Minibinder mutations against holo-[acyl-carrier-protein] synthase

The target is holo-[acyl-carrier-protein] synthase from the TACK group.

Target sequence: MIGEMGIGIDIIDVTRFAKIPYAEKKDFYKKIFLPSEIKYCLKYKNPYERFAGKFAIKEAVQKSINESISPLKIAVSHSHSKPQVRLLDKKKTDYLFIASISHDKKLAVAVVIAEKILKNVRK

Starting binder sequence: MSIVKIFKLANAPYYSPAIKRAAKEAYKSLKEQGVDAEKFDEIVDKSVKVDDEEAKALLVVLIELFEQ

Computed backbone of the complex, before any changes:
């Protein structure tokens, strides 16, 4: 199996989310984040840092594969303190992602590497 | 794409302390997940596009870190 590779980088000002509080702009958040992601972020004392991080990852994912995919089709979770990325579009499930997220005061920075896994399409 | 070419595309923002710290954290995380210098070179050579100036700056620092 040989796949194409790509990299996506996104940098987000966390205050952009802090200026549009979830309680006042629920419809905005529901267009970007899954219900489980919203629930997860709201558990933290600084939920907007977490929202910005997940958004940065979703943007970096799109850039890494050079495709415009709805942010609601990109699931971001955490395992062993690292972000995990899964595409929910059944047509696009042939990607392997390596993701990094860091926070520095008011910035959330995501770096995503994508590798397309070519499963026996010719068979 | 050579490091000189990428350096010319990424101007002043690449020198930001915040961007430099973020690149170091990303470098460490990527290495922990099995990305070495050879693999990173291949990714950059085949990468699609980086059109944001801060993202370009971060990418340049990452390239420098993997090449050291």
């Amino acid at each position: 199996m040989i796949g194409e590779m790509g990299i996506g980088i996104d940098i987000i000002d966390v205050t952009r989310f802090a200026k549009i509080p979830y309680a006042e702009k629920k419809d905005f958040y529901k267009k970007i984040f899954l219900p489980s992601e919203i629930k997860y972020c709201l558990k933290y004392k600084n939920p907007y840092e977490r929202f910005a991080g997940k958004f940065a990852i979703k943007e970096a994912v799109q850039k890494s594969i050079n495709e415009s995919i709805s942010p609601l089709k990109i699931a971001v979770s955490h395992s062993h303190s690292k972000p995990q990325v899964r595409l929910l579009d059944k047509k696009k499930t042939d990607y392997l992602f390596i993701a990094s997220i860091s926070h520095d005061k008011k910035l959330a920075v995501a770096v995503v590497i994508a590798e397309k896994i070519l499963k026996n399409v010719r068979k | 794409m050579s490091i000189v070419k990428i350096f010319k595309l990424a101007n002043a923002p690449y020198y930001s302390p915040a961007i430099k710290r973020a690149a170091k954290e990303a470098y460490k995380s990527l290495k922990e997940q099995g990305v070495d210098a050879e693999k990173f070179d291949e990714i950059v050579d085949k990468s699609v596009k980086v059109d944001d100036e801060e993202a370009k700056a971060l990418l340049v620092v990452l390239i420098e870190l993997f090449e050291q």

Nothing here is measured experimentally; structures and binding effects alike are computational predictions.

Due to V35Y/K39H, the predicted interaction is severely undermined relative to the starting design. Binder Val35, in a loop, originally rests against target Ile113, while binder Lys39 in helix 3 grazes target Met5 and Glu115. The mutant has no reliable placement on the target. Tyrosine may be too bulky for the valine's site, but neither mutation is tested alone.

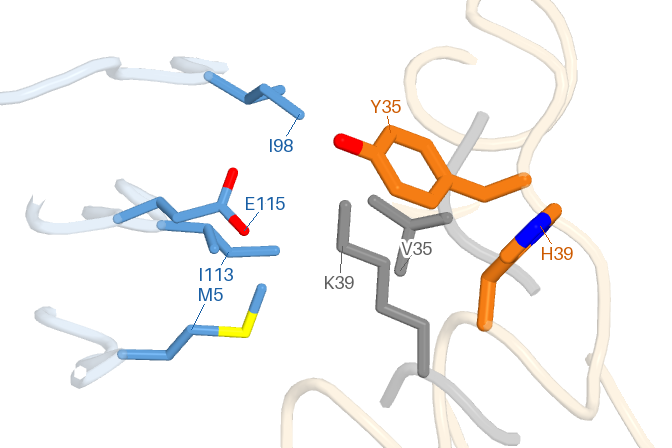
V35Y/K39H near target Met5, Ile98, Ile113 and Glu115, with old side chains gray, new ones orange and target residues blue. These views use one predicted model apiece and draw its polar contacts as dashes; the description keeps to bonds found in a majority of the models.

The K49L/L59M change hurts predicted binding badly. Binder Lys49, in the strand, brushes target Asn66, whereas leucine finds no lasting contact. In helix 4, binder Leu59 lies against target Ile9, and methionine reaches Ile7 as well. These small differences do not explain so large a loss.

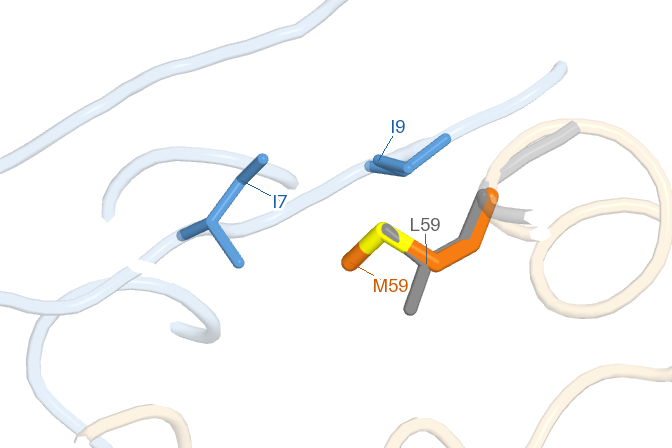
L59M beside target Ile7 and Ile9.

With K46F in place, predicted binding stays level. Binder Lys46 in helix 3 only skims target Met5, and phenylalanine has no steady partner, so the added hydrophobic surface seems to go unused. Binder Lys49 settles against target Lys63 without evident benefit. The starting design remains the current lead.

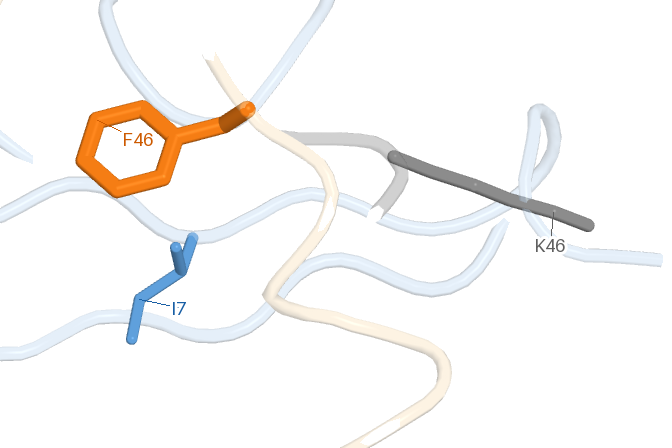
K46F near target Ile7, with the old binder overlaid on the new pose.

With A55E in place, binding to the target is predicted to be stronger than for the current lead. Binder Ala55 in helix 4 touches only target Ile9. Glutamate extends along target Ile9, Asp10 and Ile11 and forms a salt bridge with Lys63, which apparently outweighs the like charge of nearby Asp10. The binder's strand also engages: Val48 meets target Ile7, and binder Lys49 makes a backbone hydrogen bond with target Ile7 while leaning on Lys63. A55E is carried forward.

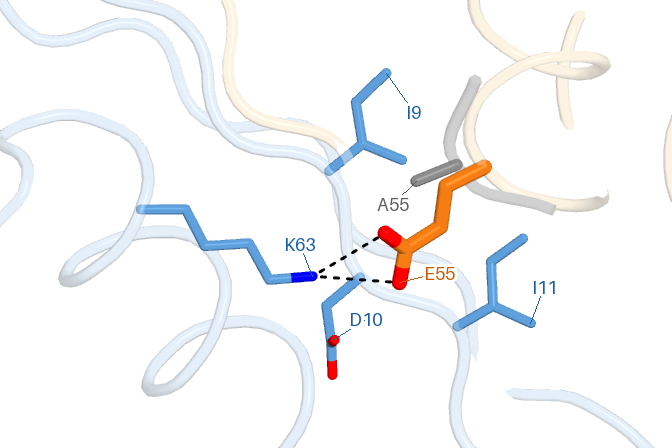
A55E among target Ile9, Asp10, Ile11 and Lys63.

The V35K/L62I variant is dropped, as it is predicted to bind far worse. In the current lead, binder Val35 covers target Ile113, and binder Leu62 in helix 4 covers target Val111. The mutant's pose is uncertain. A charge beside a hydrophobic patch could be costly, as could a beta-branched residue in the helix, and this design cannot separate the two.

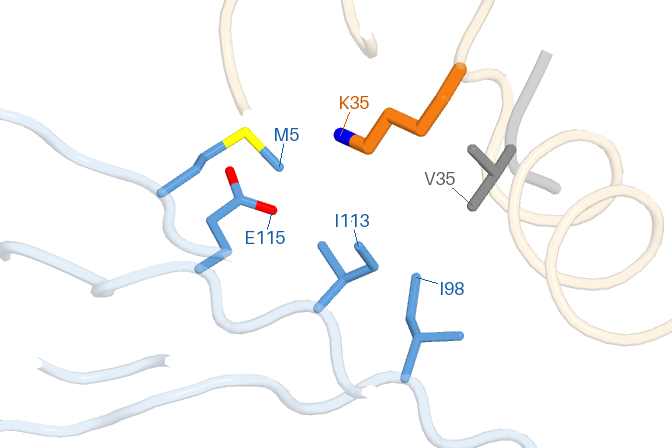
V35K near target Met5, Ile98, Ile113 and Glu115.

Under the E42M/L62R variant, interaction with the target is expected to be strongly disfavoured. Binder Glu42 in helix 3 normally touches target Met5, and binder Leu62 touches target Val111, but the mutant adopts no dependable pose. Arginine is plausibly a poor partner for that nonpolar valine, though E42M may contribute.

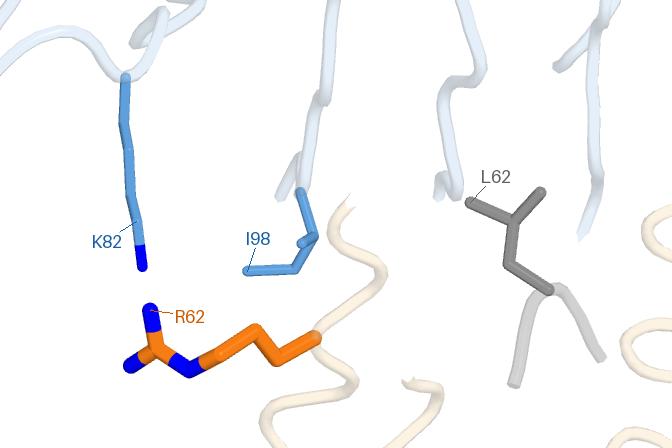
L62R with target Lys82 and Ile98, the old binder overlaid on the new pose.

Due to K49R/L62P, the modelled interaction is greatly weakened. Binder Lys49 contacts target Ile7 and Lys63 in the current lead, and binder Leu62 contacts target Val111. No trustworthy arrangement emerges after mutation. Proline lacks the backbone amide hydrogen that a helix uses, so disruption of helix 4 is a reasonable but unproven explanation.

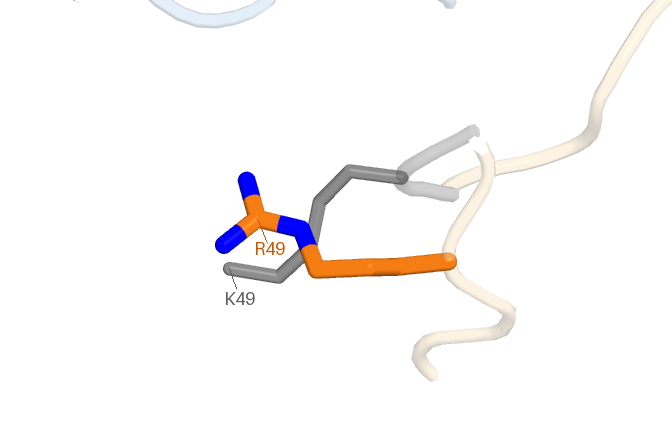
K49R, with the old binder overlaid on the new pose.

The A26S/E42I change is neutral for predicted binding. In helix 2, binder Ala26 sits against target Val111, while serine instead hydrogen bonds to target Ser100. Isoleucine at binder position 42 touches target Met5 more lightly than glutamate does, and binder Glu32 gains a salt bridge with target Lys82. The polar gains may offset the lost packing. Neither mutation is kept.

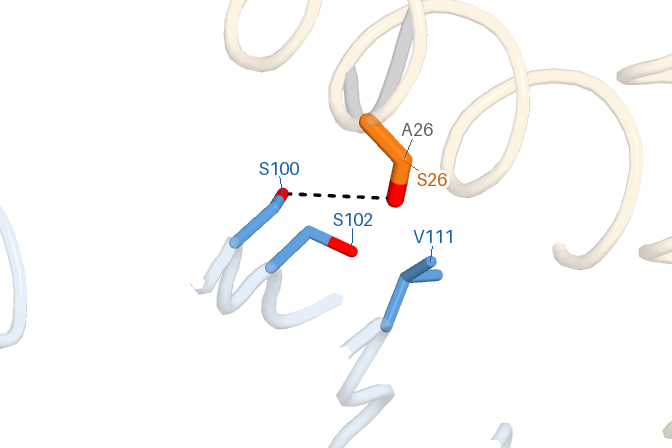
A26S beside target Ser100, Ser102 and Val111.

With K39L in place, computed binding holds steady. In the current lead, binder Lys39 forms a salt bridge with target Glu115, which leucine trades for hydrophobic contact with target Met5. Binder Glu42 and Lys49 also lose target contacts. That salt bridge therefore looks replaceable, but the exchange brings no gain and is not kept.

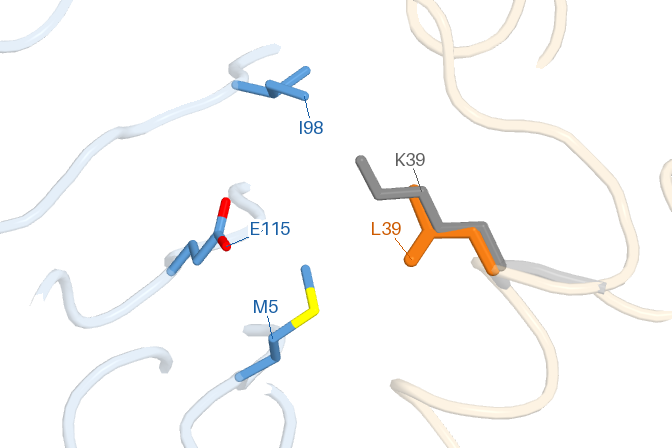
K39L near target Met5, Ile98 and Glu115.

With A22L/A26G in place, predicted binding is weaker than for the current lead. Binder Ala22 in helix 2 meets target Val109, and leucine additionally reaches target Ser102, His103 and Leu107, with a backbone hydrogen bond to Ser102. Binder Gly26 gives up target Val111 and merely grazes Ser100 and Ser102. Farther away, the binder loses its salt bridge to target Glu115 and its backbone bond from Lys49 to target Ile7. Leucine may change how the helix sits, or glycine may loosen it.

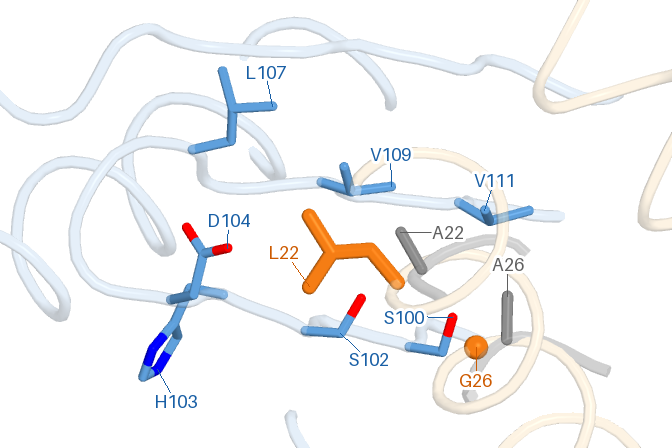
A22L/A26G with target residues including Ser100, Ser102, His103, Leu107, Val109 and Val111.

The A18Y/S29M variant is set aside, with much worse predicted binding. Both positions lie in binder helix 2 and originally make only glancing contacts. Binder Tyr18 hydrogen bonds to the backbone of target Ser102, His103 and Leu107, and binder Met29 lies across target Lys82, Ala99 and Ser100. Meanwhile, binder Gln33, Lys39 and Glu42 lose interactions with target Ala99, Glu115 and Met5, respectively. The larger side chains may gain local contact at the expense of the overall fit.

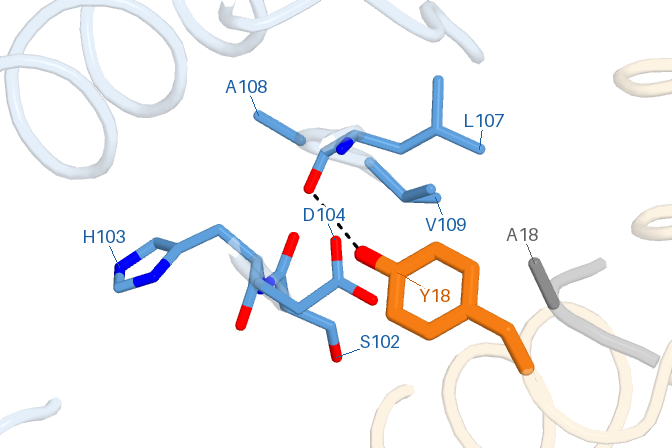
A18Y beside target Ser102, His103, Asp104, Leu107, Ala108 and Val109.

Under the E25Q/E55V variant, the interaction is predicted to be heavily disfavoured. Binder position 25 in helix 2 touches target Ser102 as either glutamate or glutamine. Binder Val55 keeps target Ile9 but loses Asp10, Ile11 and the salt bridge with Lys63, and the backbone bond from binder Lys49 to target Ile7 also goes. Given the earlier A55E result, losing Glu55 is the likelier cause, although E25Q is not tested alone.

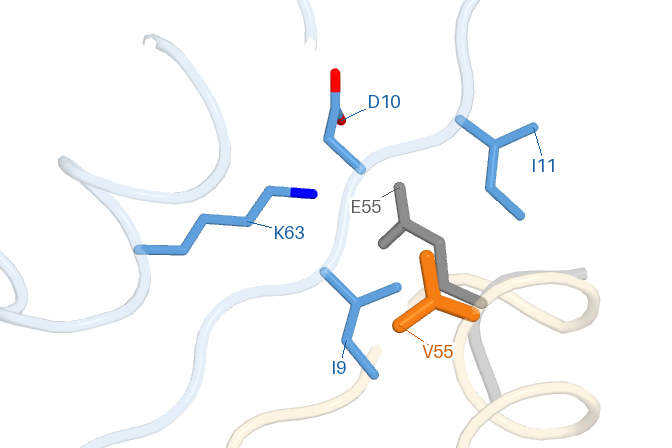
E55V among target Ile9, Asp10, Ile11 and Lys63.

Due to L59W, the computed interaction is sharply undermined. Binder Leu59 contacts target Ile9; tryptophan adds target Ile7, but the whole pose shifts. New contacts appear, including a salt bridge from binder Lys46 to target Glu4, while binder Arg21, Glu25 and Gln33 lose interactions with target Asp104, Ser102 and Ala99. The large ring probably cannot fit without displacing the binder.

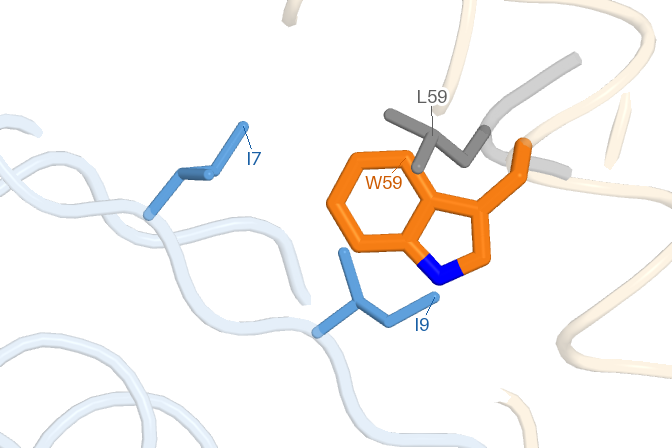
L59W beside target Ile7 and Ile9.

The L30F/K46Q change helps predicted binding. Binder Leu30 in helix 2 reaches only target Ile113, whereas phenylalanine spans Ile98, Val111 and Ile113, a hydrophobic sheet surface suited to a broad ring. Binder Gln46 preserves the lysine's contact with target Met5 and adds a hydrogen bond to its backbone. Nearby, binder Phe40 gains target Ile113, though binder Gln33 loses its bond to target Ala99. Either mutation could account for the gain, and both join A55E in the current lead.

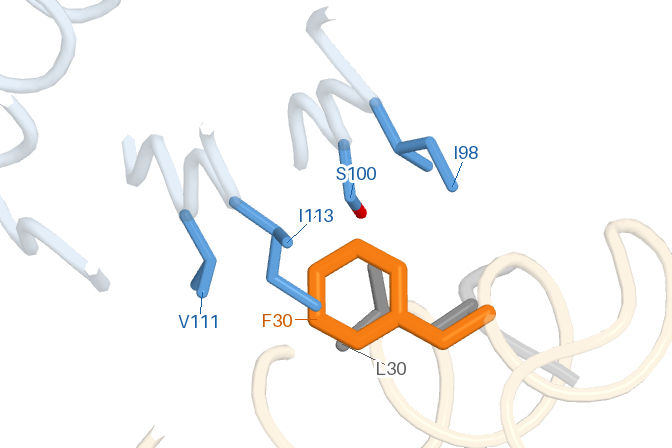
L30F against target Ile98, Ser100, Val111 and Ile113.

With Y15K/K49G in place, predicted binding rises. Binder position 15, in a loop, has no stable target contact before or after. Binder Gly49 gives up the lysine's contact with target Lys63 but forms backbone hydrogen bonds with target Ile9 as well as Ile7. Removing the side chain may let the two strands pair more closely, although an indirect effect of Y15K cannot be excluded. Both mutations are carried forward.

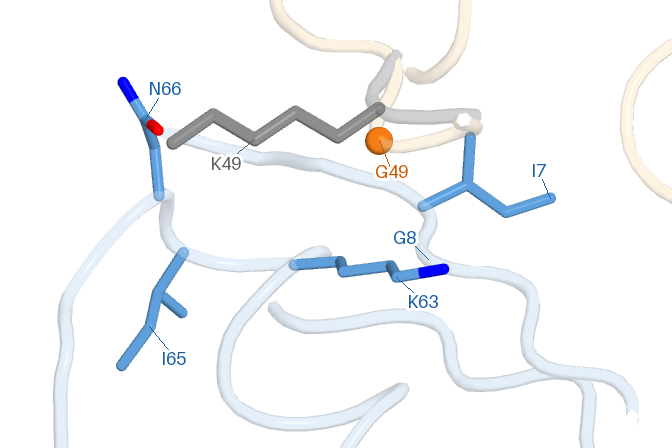
K49G near target Ile7, Gly8, Lys63, Ile65 and Asn66.

With I43T/S47G in place, modelled binding is about the same as for the current lead. Threonine at binder position 43 in helix 3 retains the isoleucine's contacts with target Met5, Gly6, Ile7 and Ile113. In the strand, binder Gly47 retains the serine's backbone bond with target Ile7, which needs no side chain. These preserved contacts probably explain the level result, and the pair is not kept.

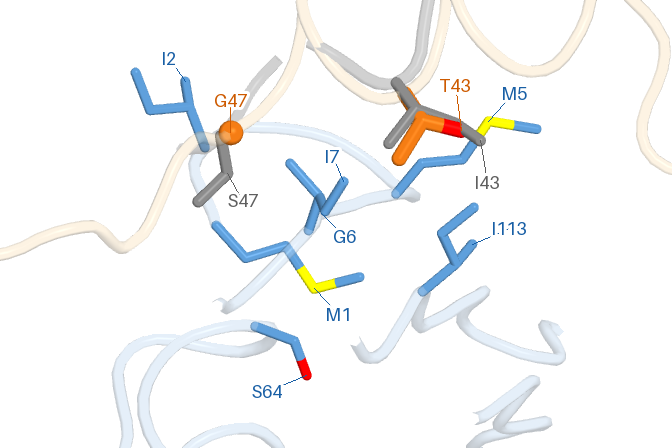
I43T/S47G with target residues including Met5, Gly6, Ile7, Ser64 and Ile113.

The A18Q/S47G variant brings no predicted gain or loss. Binder Ala18 lightly touches target Asp104 and Leu107, and glutamine rests more fully on Leu107. Binder Gly47 again keeps the backbone bond with target Ile7. Binder Gln46 gains contacts with target Ile2, Gly3 and Glu4, while binder Val48 leaves target Ile7, perhaps an even trade. The current lead is unchanged.

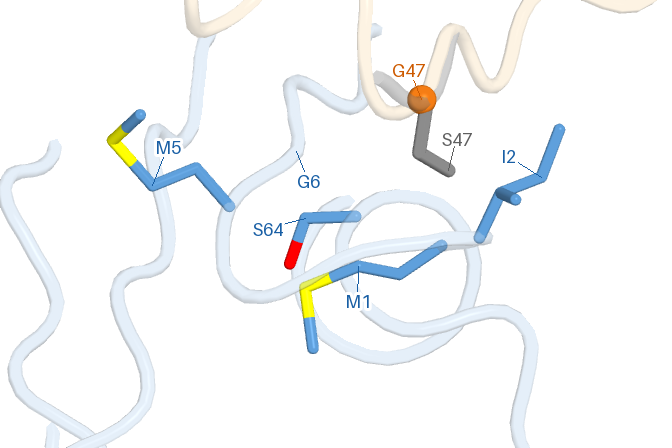
S47G near target Met1, Ile2, Met5, Gly6 and Ser64.

The best design overall carries Y15K/L30F/K46Q/K49G/A55E. It is predicted to bind far better than the starting design, and its interface is modelled with confidence.

Final binder sequence: MSIVKIFKLANAPYKSPAIKRAAKEAYKSFKEQGVDAEKFDEIVDQSVGVDDEEEKALLVVLIELFEQ

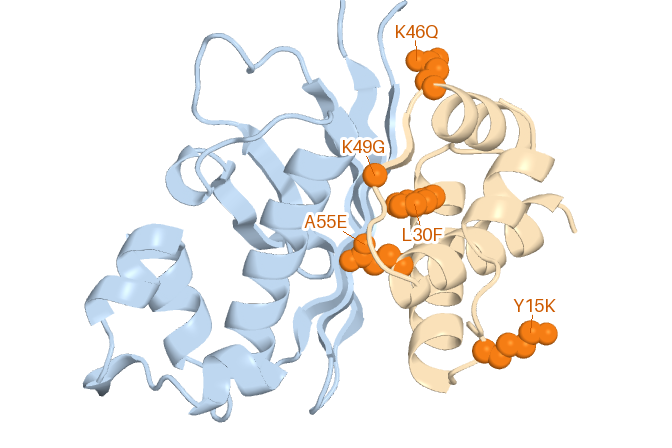
The final complex, with the target pale blue, the binder pale orange and side chains that differ from the start as orange spheres.

The predictions favour a binder that covers the target's hydrophobic strands with nonpolar side chains of matching size. Binder Ala22 and Ala26 face target Val109 and Val111, and binder Phe30 spans target Ile98, Val111 and Ile113. Binder Val35, Phe40 and Ile43 gather around target Ile113, while binder Leu58 and Leu59 cover target Ile9.

They also favour backbone pairing between binder residues 47 to 49 and target Ile7 and Ile9, with glycine at binder position 49 and glutamine at 46, although these, like Phe30, arrive in paired mutations. The clearest single preference is glutamate at binder position 55, opposite target Lys63. Further salt bridges join binder Arg21, Glu32, Lys39 and Asp51 to target Asp104, Lys82, Glu115 and Lys63, respectively.

The predictions argue against tryptophan at binder position 59 and, on the evidence of paired mutations only, against replacing Val35, Glu55 or Leu62. They also disfavour A18Y/S29M and A22L/A26G, where added local contact along helix 2 comes with the loss of interactions elsewhere.